# Binding the surface around an exposed tryptophan of an acylphosphatase

The surface covered by this binder, on an acylphosphatase from Methanoculleus, consisted of a glycine-rich loop and an adjoining helix bearing an exposed tryptophan. Arginines and acidic side chains bordered this largely nonpolar patch. The binder was a helical miniprotein of 70 residues. All structures and binding effects described here were computed, and none was measured.

Target sequence: MAFTGGAALPGIDKSPAAELMNMAVRVRVRISGLVQGVGFRWAVEDEAQAEGVTGWVRNLPDGRVEAVFEGDEVPVRRMVEFCRRGPARARVDDVEEVREEYSGEFEGFSIRR

Starting binder: SKEKAEKILKEAVEVLKRGITKEAVRMVPNVFFAFKFNGYIEEAKKLIKEVKKVGLSKERIDLLEEDLSN

Predicted complex (target, then binder):
Amino acid sequence: MAFTGGAALPGIDKSPAAELMNMAVRVRVRISGLVQGVGFRWAVEDEAQAEGVTGWVRNLPDGRVEAVFEGDEVPVRRMVEFCRRGPARARVDDVEEVREEYSGEFEGFSIRR
Amino acid sequence: SKEKAEKILKEAVEVLKRGITKEAVRMVPNVFFAFKFNGYIEEAKKLIKEVKKVGLSKERIDLLEEDLSN
Repeated sequence: MAFTGGAALPGIDKSPAAELMNMAVRVRVRISGLVQGVGFRWAVEDEAQAEGVTGWVRNLPDGRVEAVFEGDEVPVRRMVEFCRRGPARARVDDVEEVREEYSGEFEGFSIRR
Repeated sequence: SKEKAEKILKEAVEVLKRGITKEAVRMVPNVFFAFKFNGYIEEAKKLIKEVKKVGLSKERIDLLEEDLSN
């Protein structure tokens, strides 16, 4: 009859919110190819809002698109895979992916610069 | 063709008249870039004007204007 009498129930000490914070990640991507002038930033922002991912996306002067994604690991992984496909008129040649230290600094997702 | 582009623009305007819906947000870049890449620059400009009338965010309007000039 161990914990049947009002002891902590399985899972009560681990709230979903606390577990999600422990799984939060930050990933930076740099996307090469025909990726500017094809609606990439619009598509990334729209997808990030749908996934509940925070961060930003911008065009780089060298012709790449750069983004930072913060959020739960699975949604952020989905964002990276979205970037590998790109919108219909893009041709994605490479996605350089760098994991960074989670900061929690973003309140939403935005177009930068 | 030019006639087809004008018909597509009219259809896009009708979607925009219904407000900023998920359909409109998805439709705008699809139509805009179809105009741009087929050389229908005036129709792309007209689409931007219509998008401004319905109150799409300044951020997204700026994206379209930037991409038109590239």

In the starting model, binder helices 2 and 4 gathered around the target's Trp42. The binder's Phe33, Lys36 and Phe37 met the target loop from Gly37 to Gly39, while its Glu66 and Asp67 paired with target Arg41. Each step mutated the best binder so far, called the current lead, and was judged against it.

## Step 1: Phe37→Val and Glu66→Lys

Following Phe37→Val and Glu66→Lys, the target was predicted to be bound far worse. Binder Phe37 had rested against target Val38 and Arg89, and Glu66 had paired with target Arg41. The variant could not be placed reliably. Lost nonpolar surface and charge repulsion were both plausible causes, but could not be separated.

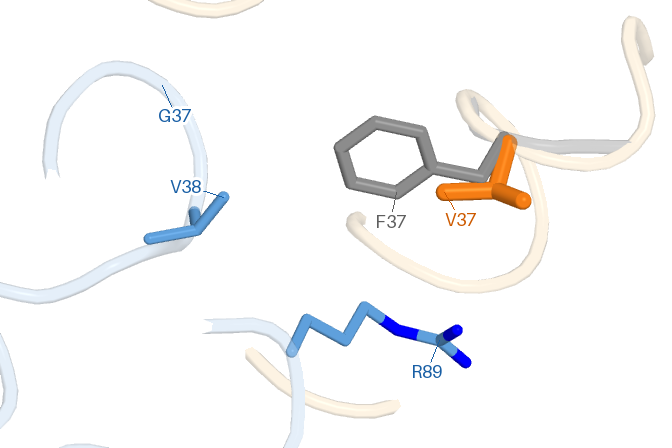
Phe37→Val laid onto the earlier pose, with the old side chain gray, the new one orange, and target Gly37, Val38 and Arg89 blue. These views use one predicted model apiece and draw its polar contacts as dashes; the description keeps to bonds found in a majority of the models.

## Step 2: Phe33→Arg

Introducing Phe33→Arg was expected to make binding much weaker. The ring had covered target Gly37, Val38, Gly39 and Arg89, and no dependable pose emerged without it. A flexible cation was probably ill suited to an uncharged loop beside another arginine.

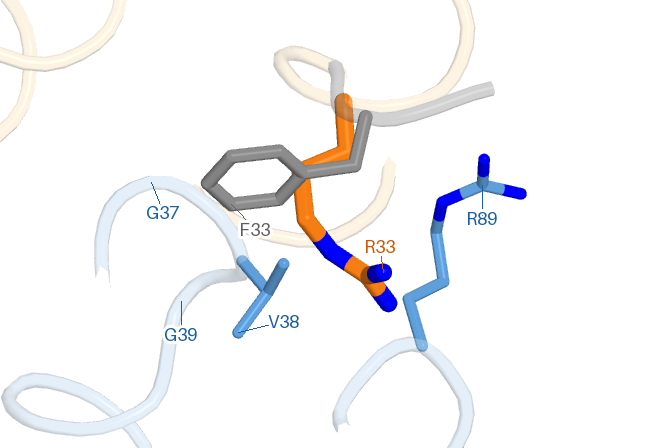
Phe33→Arg beside target Gly37, Val38, Gly39 and Arg89.

## Step 3: Asn30→His

The model estimated that Asn30→His improved binding. The asparagine had only grazed target Arg89, whereas histidine formed a hydrogen bond to target Asp46. Its longer reach apparently gave an underused position a polar partner. This variant became the current lead.

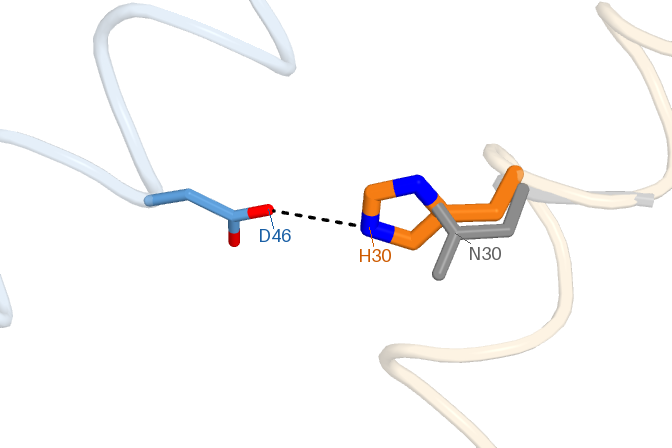
Asn30→His near target Asp46, with the old binder laid onto the new pose.

## Step 4: Phe37→Glu

After Phe37→Glu, predicted binding was worse than for the current lead. Glutamate made a salt bridge with target Arg89 but gave up the ring's contact with target Val38. The binder also shifted, losing hydrogen bonds from its Lys36 to target Gly37 and from its Asp67 to target Trp42. The new contacts seemingly did not repay these losses.

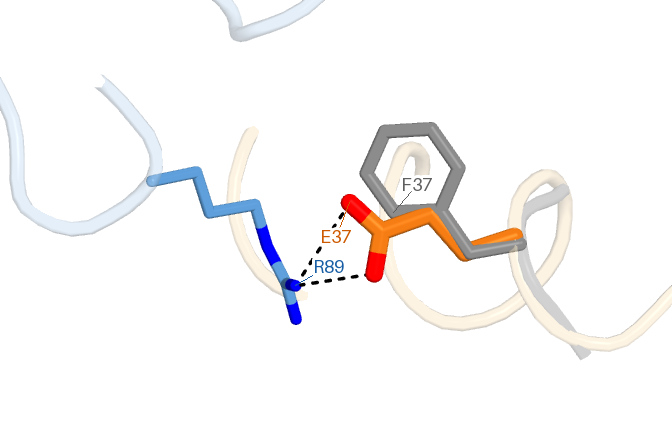
Phe37→Glu near target Arg89, with the old binder laid onto the new pose.

## Step 5: Phe37→Trp and Leu63→Tyr

Adding Phe37→Trp and Leu63→Tyr was expected to weaken binding greatly. Phe37 had touched target Val38 and Arg89, and Leu63 had nestled against target Trp42 and Ile111. The variant's placement was uncertain. Either larger side chain might have crowded the interface.

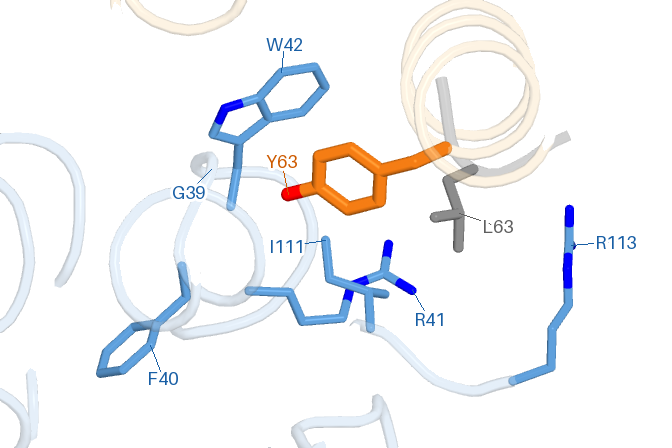
Leu63→Tyr among target residues including Arg41, Trp42 and Ile111.

## Step 6: Phe33→Ile and Phe37→Val

By the model's estimate, Phe33→Ile with Phe37→Val sharply diminished binding. Ile33 still met target Val38 and Gly39 but exchanged Trp42 for Arg89, while binder Val37 lost target Val38 and scarcely reached Arg89. Hydrophobicity alone appeared insufficient, perhaps because branched side chains spanned less surface than the rings. Neither mutation was tested alone.

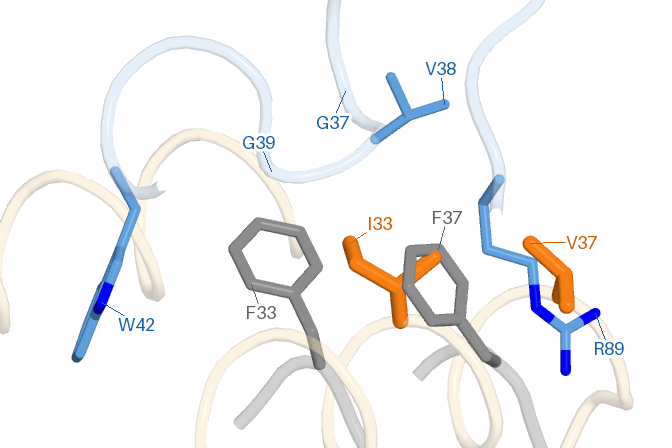
Phe33→Ile and Phe37→Val with target Gly37, Val38, Gly39, Trp42 and Arg89.

## Step 7: Asp67→Glu

Following Asp67→Glu, the target was predicted to be held less well. Glutamate kept the salt bridge to target Arg41 and touched target Gly37, but lacked aspartate's hydrogen bond to target Trp42. Binder Lys36 also lost its hydrogen bond. With charge unchanged, the extra methylene group was the likely difficulty.

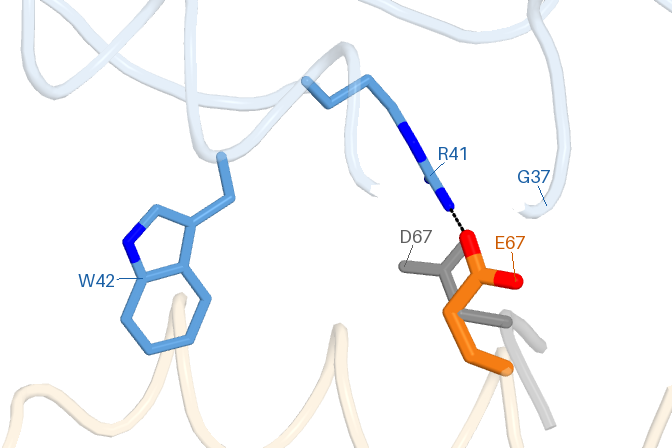
Asp67→Glu with target Gly37, Arg41 and Trp42.

## Step 8: Asp62→Glu

Asp62→Glu was expected to leave binding about the same. Both acids formed a salt bridge with target Arg113, and glutamate also lay against that residue. This pairing seemed tolerant of length, possibly because arginine is itself flexible. The current lead kept Asp62.

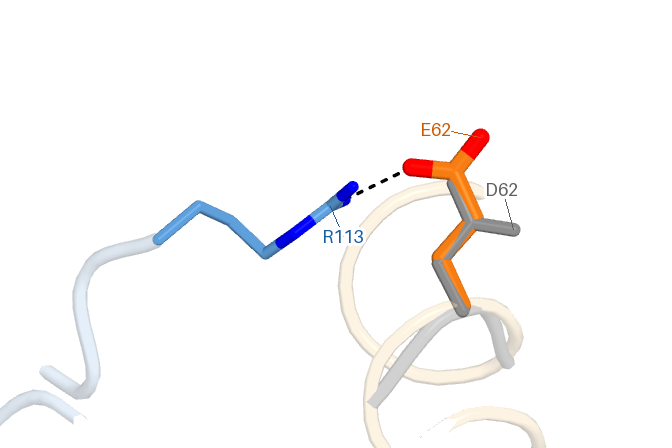
Asp62→Glu beside target Arg113.

## Step 9: Phe33→Ser

The model estimated that Phe33→Ser severely reduced binding. In the current lead, the ring spanned target Val38, Gly39 and Trp42, and the serine variant yielded no trustworthy pose. A small polar group presumably could not bridge loop and helix.

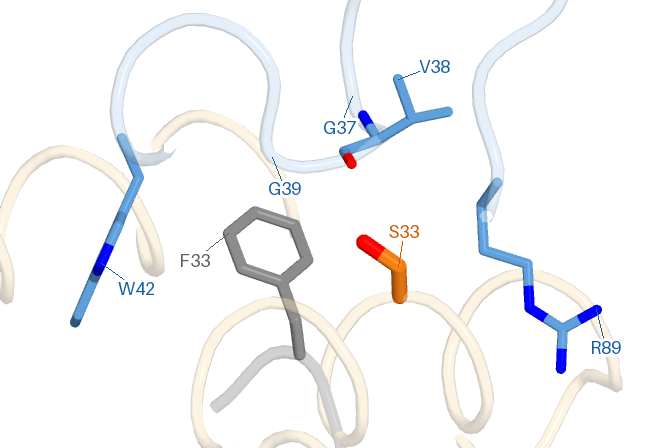
Phe33→Ser with target Gly37, Val38, Gly39, Trp42 and Arg89.

## Step 10: Lys45→Glu and Asn70→Leu

With Lys45→Glu and Asn70→Leu, the target was predicted to be bound better. Binder position 45, on helix 3, made no lasting target contact in either form. The terminal asparagine had merely brushed target Gln36, Gly37 and Asn59, whereas leucine settled onto Gly37. Glycine leaves its backbone accessible to a nonpolar neighbour, which offered one explanation, although the charge reversal might also have contributed. Both mutations were carried forward.

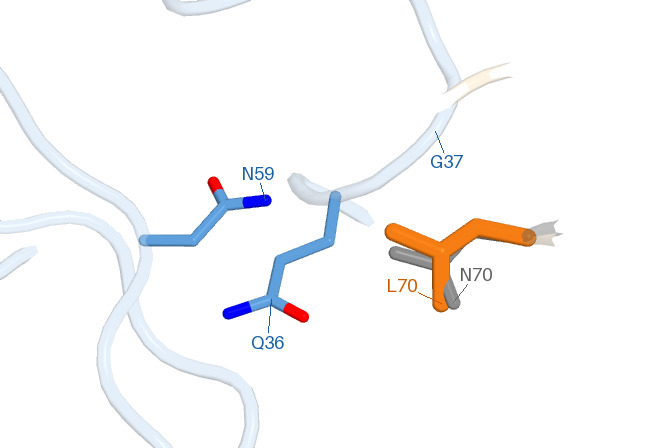
Asn70→Leu near target Gln36, Gly37 and Asn59.

## Step 11: Lys36→Ser

Introducing Lys36→Ser was expected to make binding far weaker. Lysine had donated a hydrogen bond to the backbone of target Gly37, while serine, probably too short, made no persistent contact. Binder Phe33 and Asp67 also lost their respective packing and hydrogen bond with target Trp42, suggesting that the lysine helped align the wider interface.

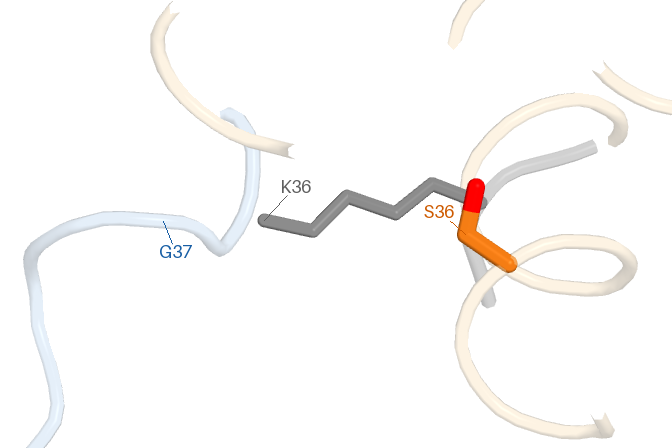
Lys36→Ser beside target Gly37.

## Step 12: Leu70→Ala

The calculations indicated that Leu70→Ala greatly diminished binding. Alanine hardly reached target Gly37, which leucine had covered. This single change supported a role for side-chain bulk at position 70, though it left the contribution of binder Glu45 unresolved.

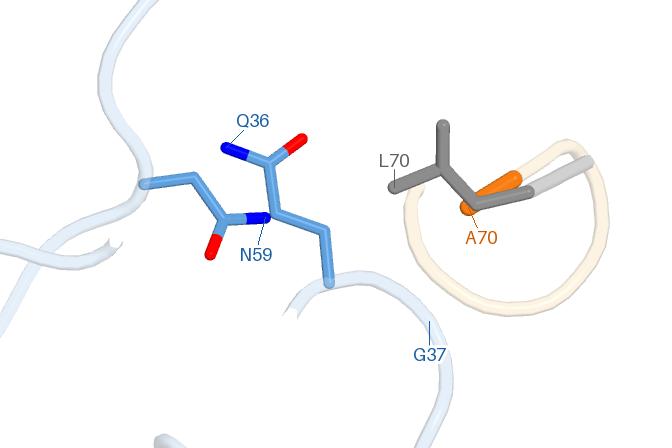
Leu70→Ala near target Gln36, Gly37 and Asn59.

## Step 13: Asp67→Glu

When Asp67→Glu was applied to the newer lead, predicted binding was far worse. Glutamate again retained target Arg41 and touched Gly37 while forfeiting the hydrogen bond to Trp42. The shorter aspartate seemed better placed to engage the arginine and tryptophan together.

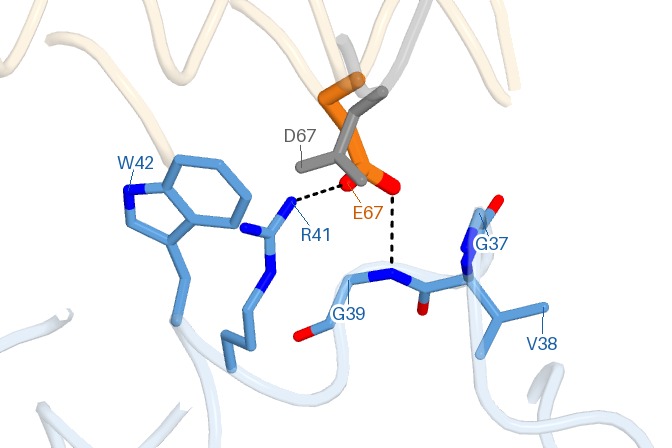
Asp67→Glu with target Gly37, Val38, Gly39, Arg41 and Trp42.

## Step 14: Arg60→His and Leu70→Tyr

Adding Arg60→His and Leu70→Tyr was expected to make binding much weaker. Histidine stayed against target Trp42 but replaced the salt bridge to target Glu45 with a hydrogen bond. Tyrosine kept contact with target Gly37 and added hydrogen bonds to target Gln36 and Asn59. Elsewhere, target Trp42 lost its contact with binder Phe33 and its hydrogen bond to Asp67. These losses may have outweighed the new bonds, but neither mutation could be singled out.

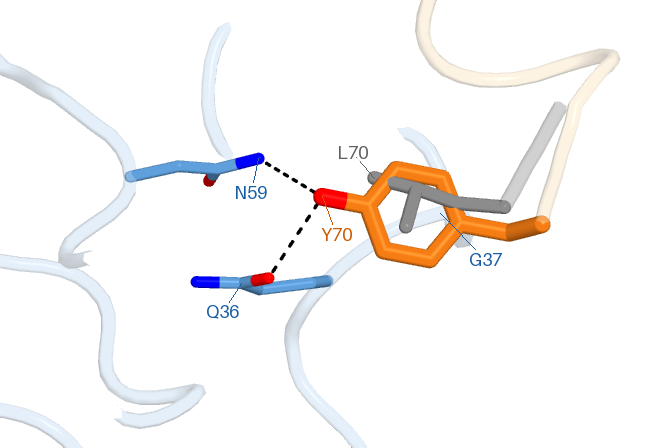
Leu70→Tyr near target Gln36, Gly37 and Asn59.

## Step 15: Phe33→His

The model estimated that Phe33→His reduced binding. Histidine preserved the contacts with target Val38, Gly39 and Trp42 and added a hydrogen bond to the Gly39 backbone. However, binder Phe37 left target Val38, and Asp62 lost its salt bridge to target Arg113. The penalty was milder than those for arginine or serine in earlier leads, suggesting that a flat ring mattered and a nonpolar one fitted best.

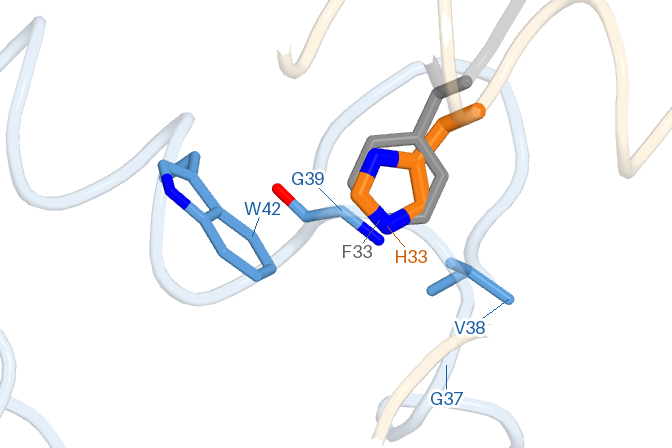
Phe33→His with target Gly37, Val38, Gly39 and Trp42.

## Step 16: Pro29→Arg and Phe37→Glu

Following Pro29→Arg and Phe37→Glu, the target was predicted to be bound about as well as by the current lead. Arg29 kept proline's contact with target Trp42 and added a salt bridge to target Asp46. Glu37 traded packing against target Val38 and Arg89 for a salt bridge with the latter. Since Phe37→Glu alone had been unfavorable in an earlier lead, Arg29 may have compensated. Neither mutation was retained.

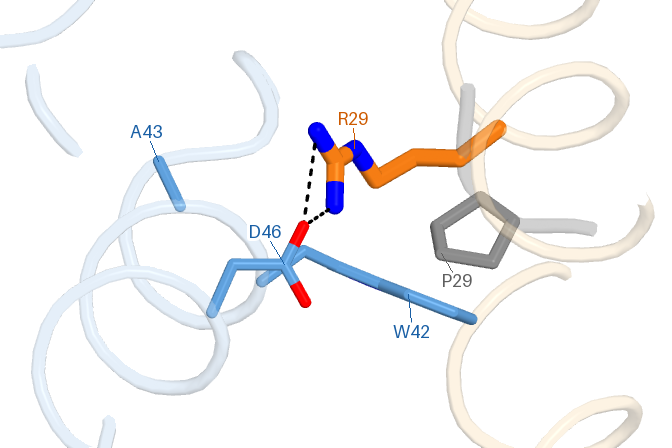
Pro29→Arg with target Trp42, Ala43 and Asp46.

## Step 17: Pro29→Val

Introducing Pro29→Val was expected to tighten binding. Both residues lay against target Trp42, so the contacts did not explain the gain. Valine may have steadied helix 2 by supplying the backbone amide hydrogen that proline lacks. The mutation was kept.

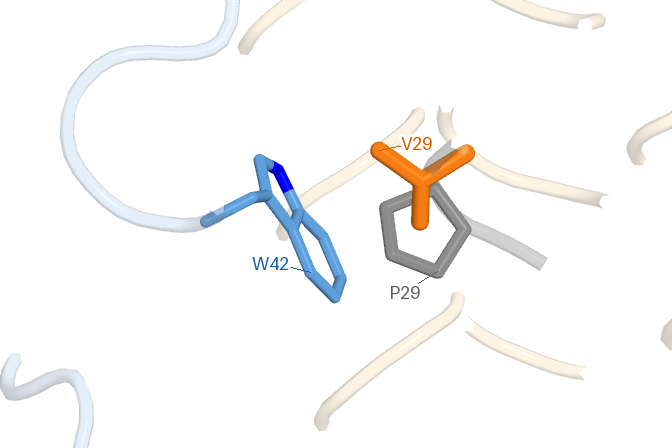
Pro29→Val beside target Trp42.

## The resulting binder

The best design combined Pro29→Val, Asn30→His, Lys45→Glu and Asn70→Leu. It was predicted to bind far better than the starting binder, with a confidently modelled interface. In this complex, target Asp46 paired with binder Arg26, and the earlier His30 hydrogen bond was no longer evident.

Final binder: SKEKAEKILKEAVEVLKRGITKEAVRMVVHVFFAFKFNGYIEEAEKLIKEVKKVGLSKERIDLLEEDLSL

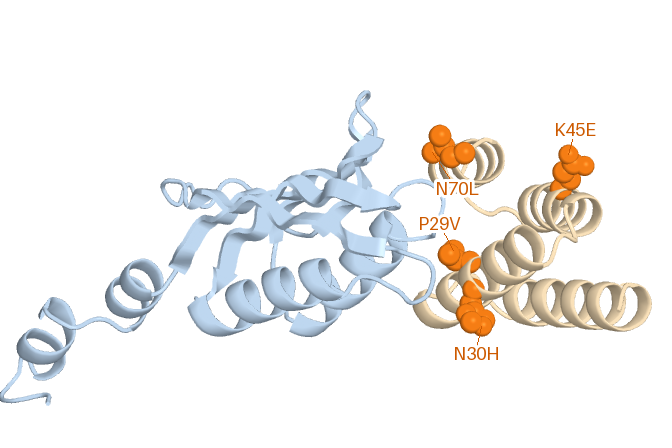
The final complex, with the target pale blue, the binder pale orange, and side chains that differ from the start as orange spheres.

## What the target asked of a binder

The predictions favored enclosing target Trp42 with nonpolar side chains at binder positions 29, 33, 63 and 64, together with Arg60. Along the target's glycine-rich loop, they favored phenylalanines at binder positions 33 and 37, a lysine at 36 long enough to reach the backbone, and leucine at 70. Complementary charges completed the rim, pairing binder Arg26 with target Asp46, Arg60 with Glu45, either acid at 62 with Arg113, and Glu66 and Asp67 with Arg41.

The predictions argued against small or polar replacements for binder Phe33, shortening Lys36 or Leu70, and lengthening Asp67. They also counselled against adding polar bonds at the expense of the central contacts, particularly those of binder Phe33 and Asp67 with target Trp42.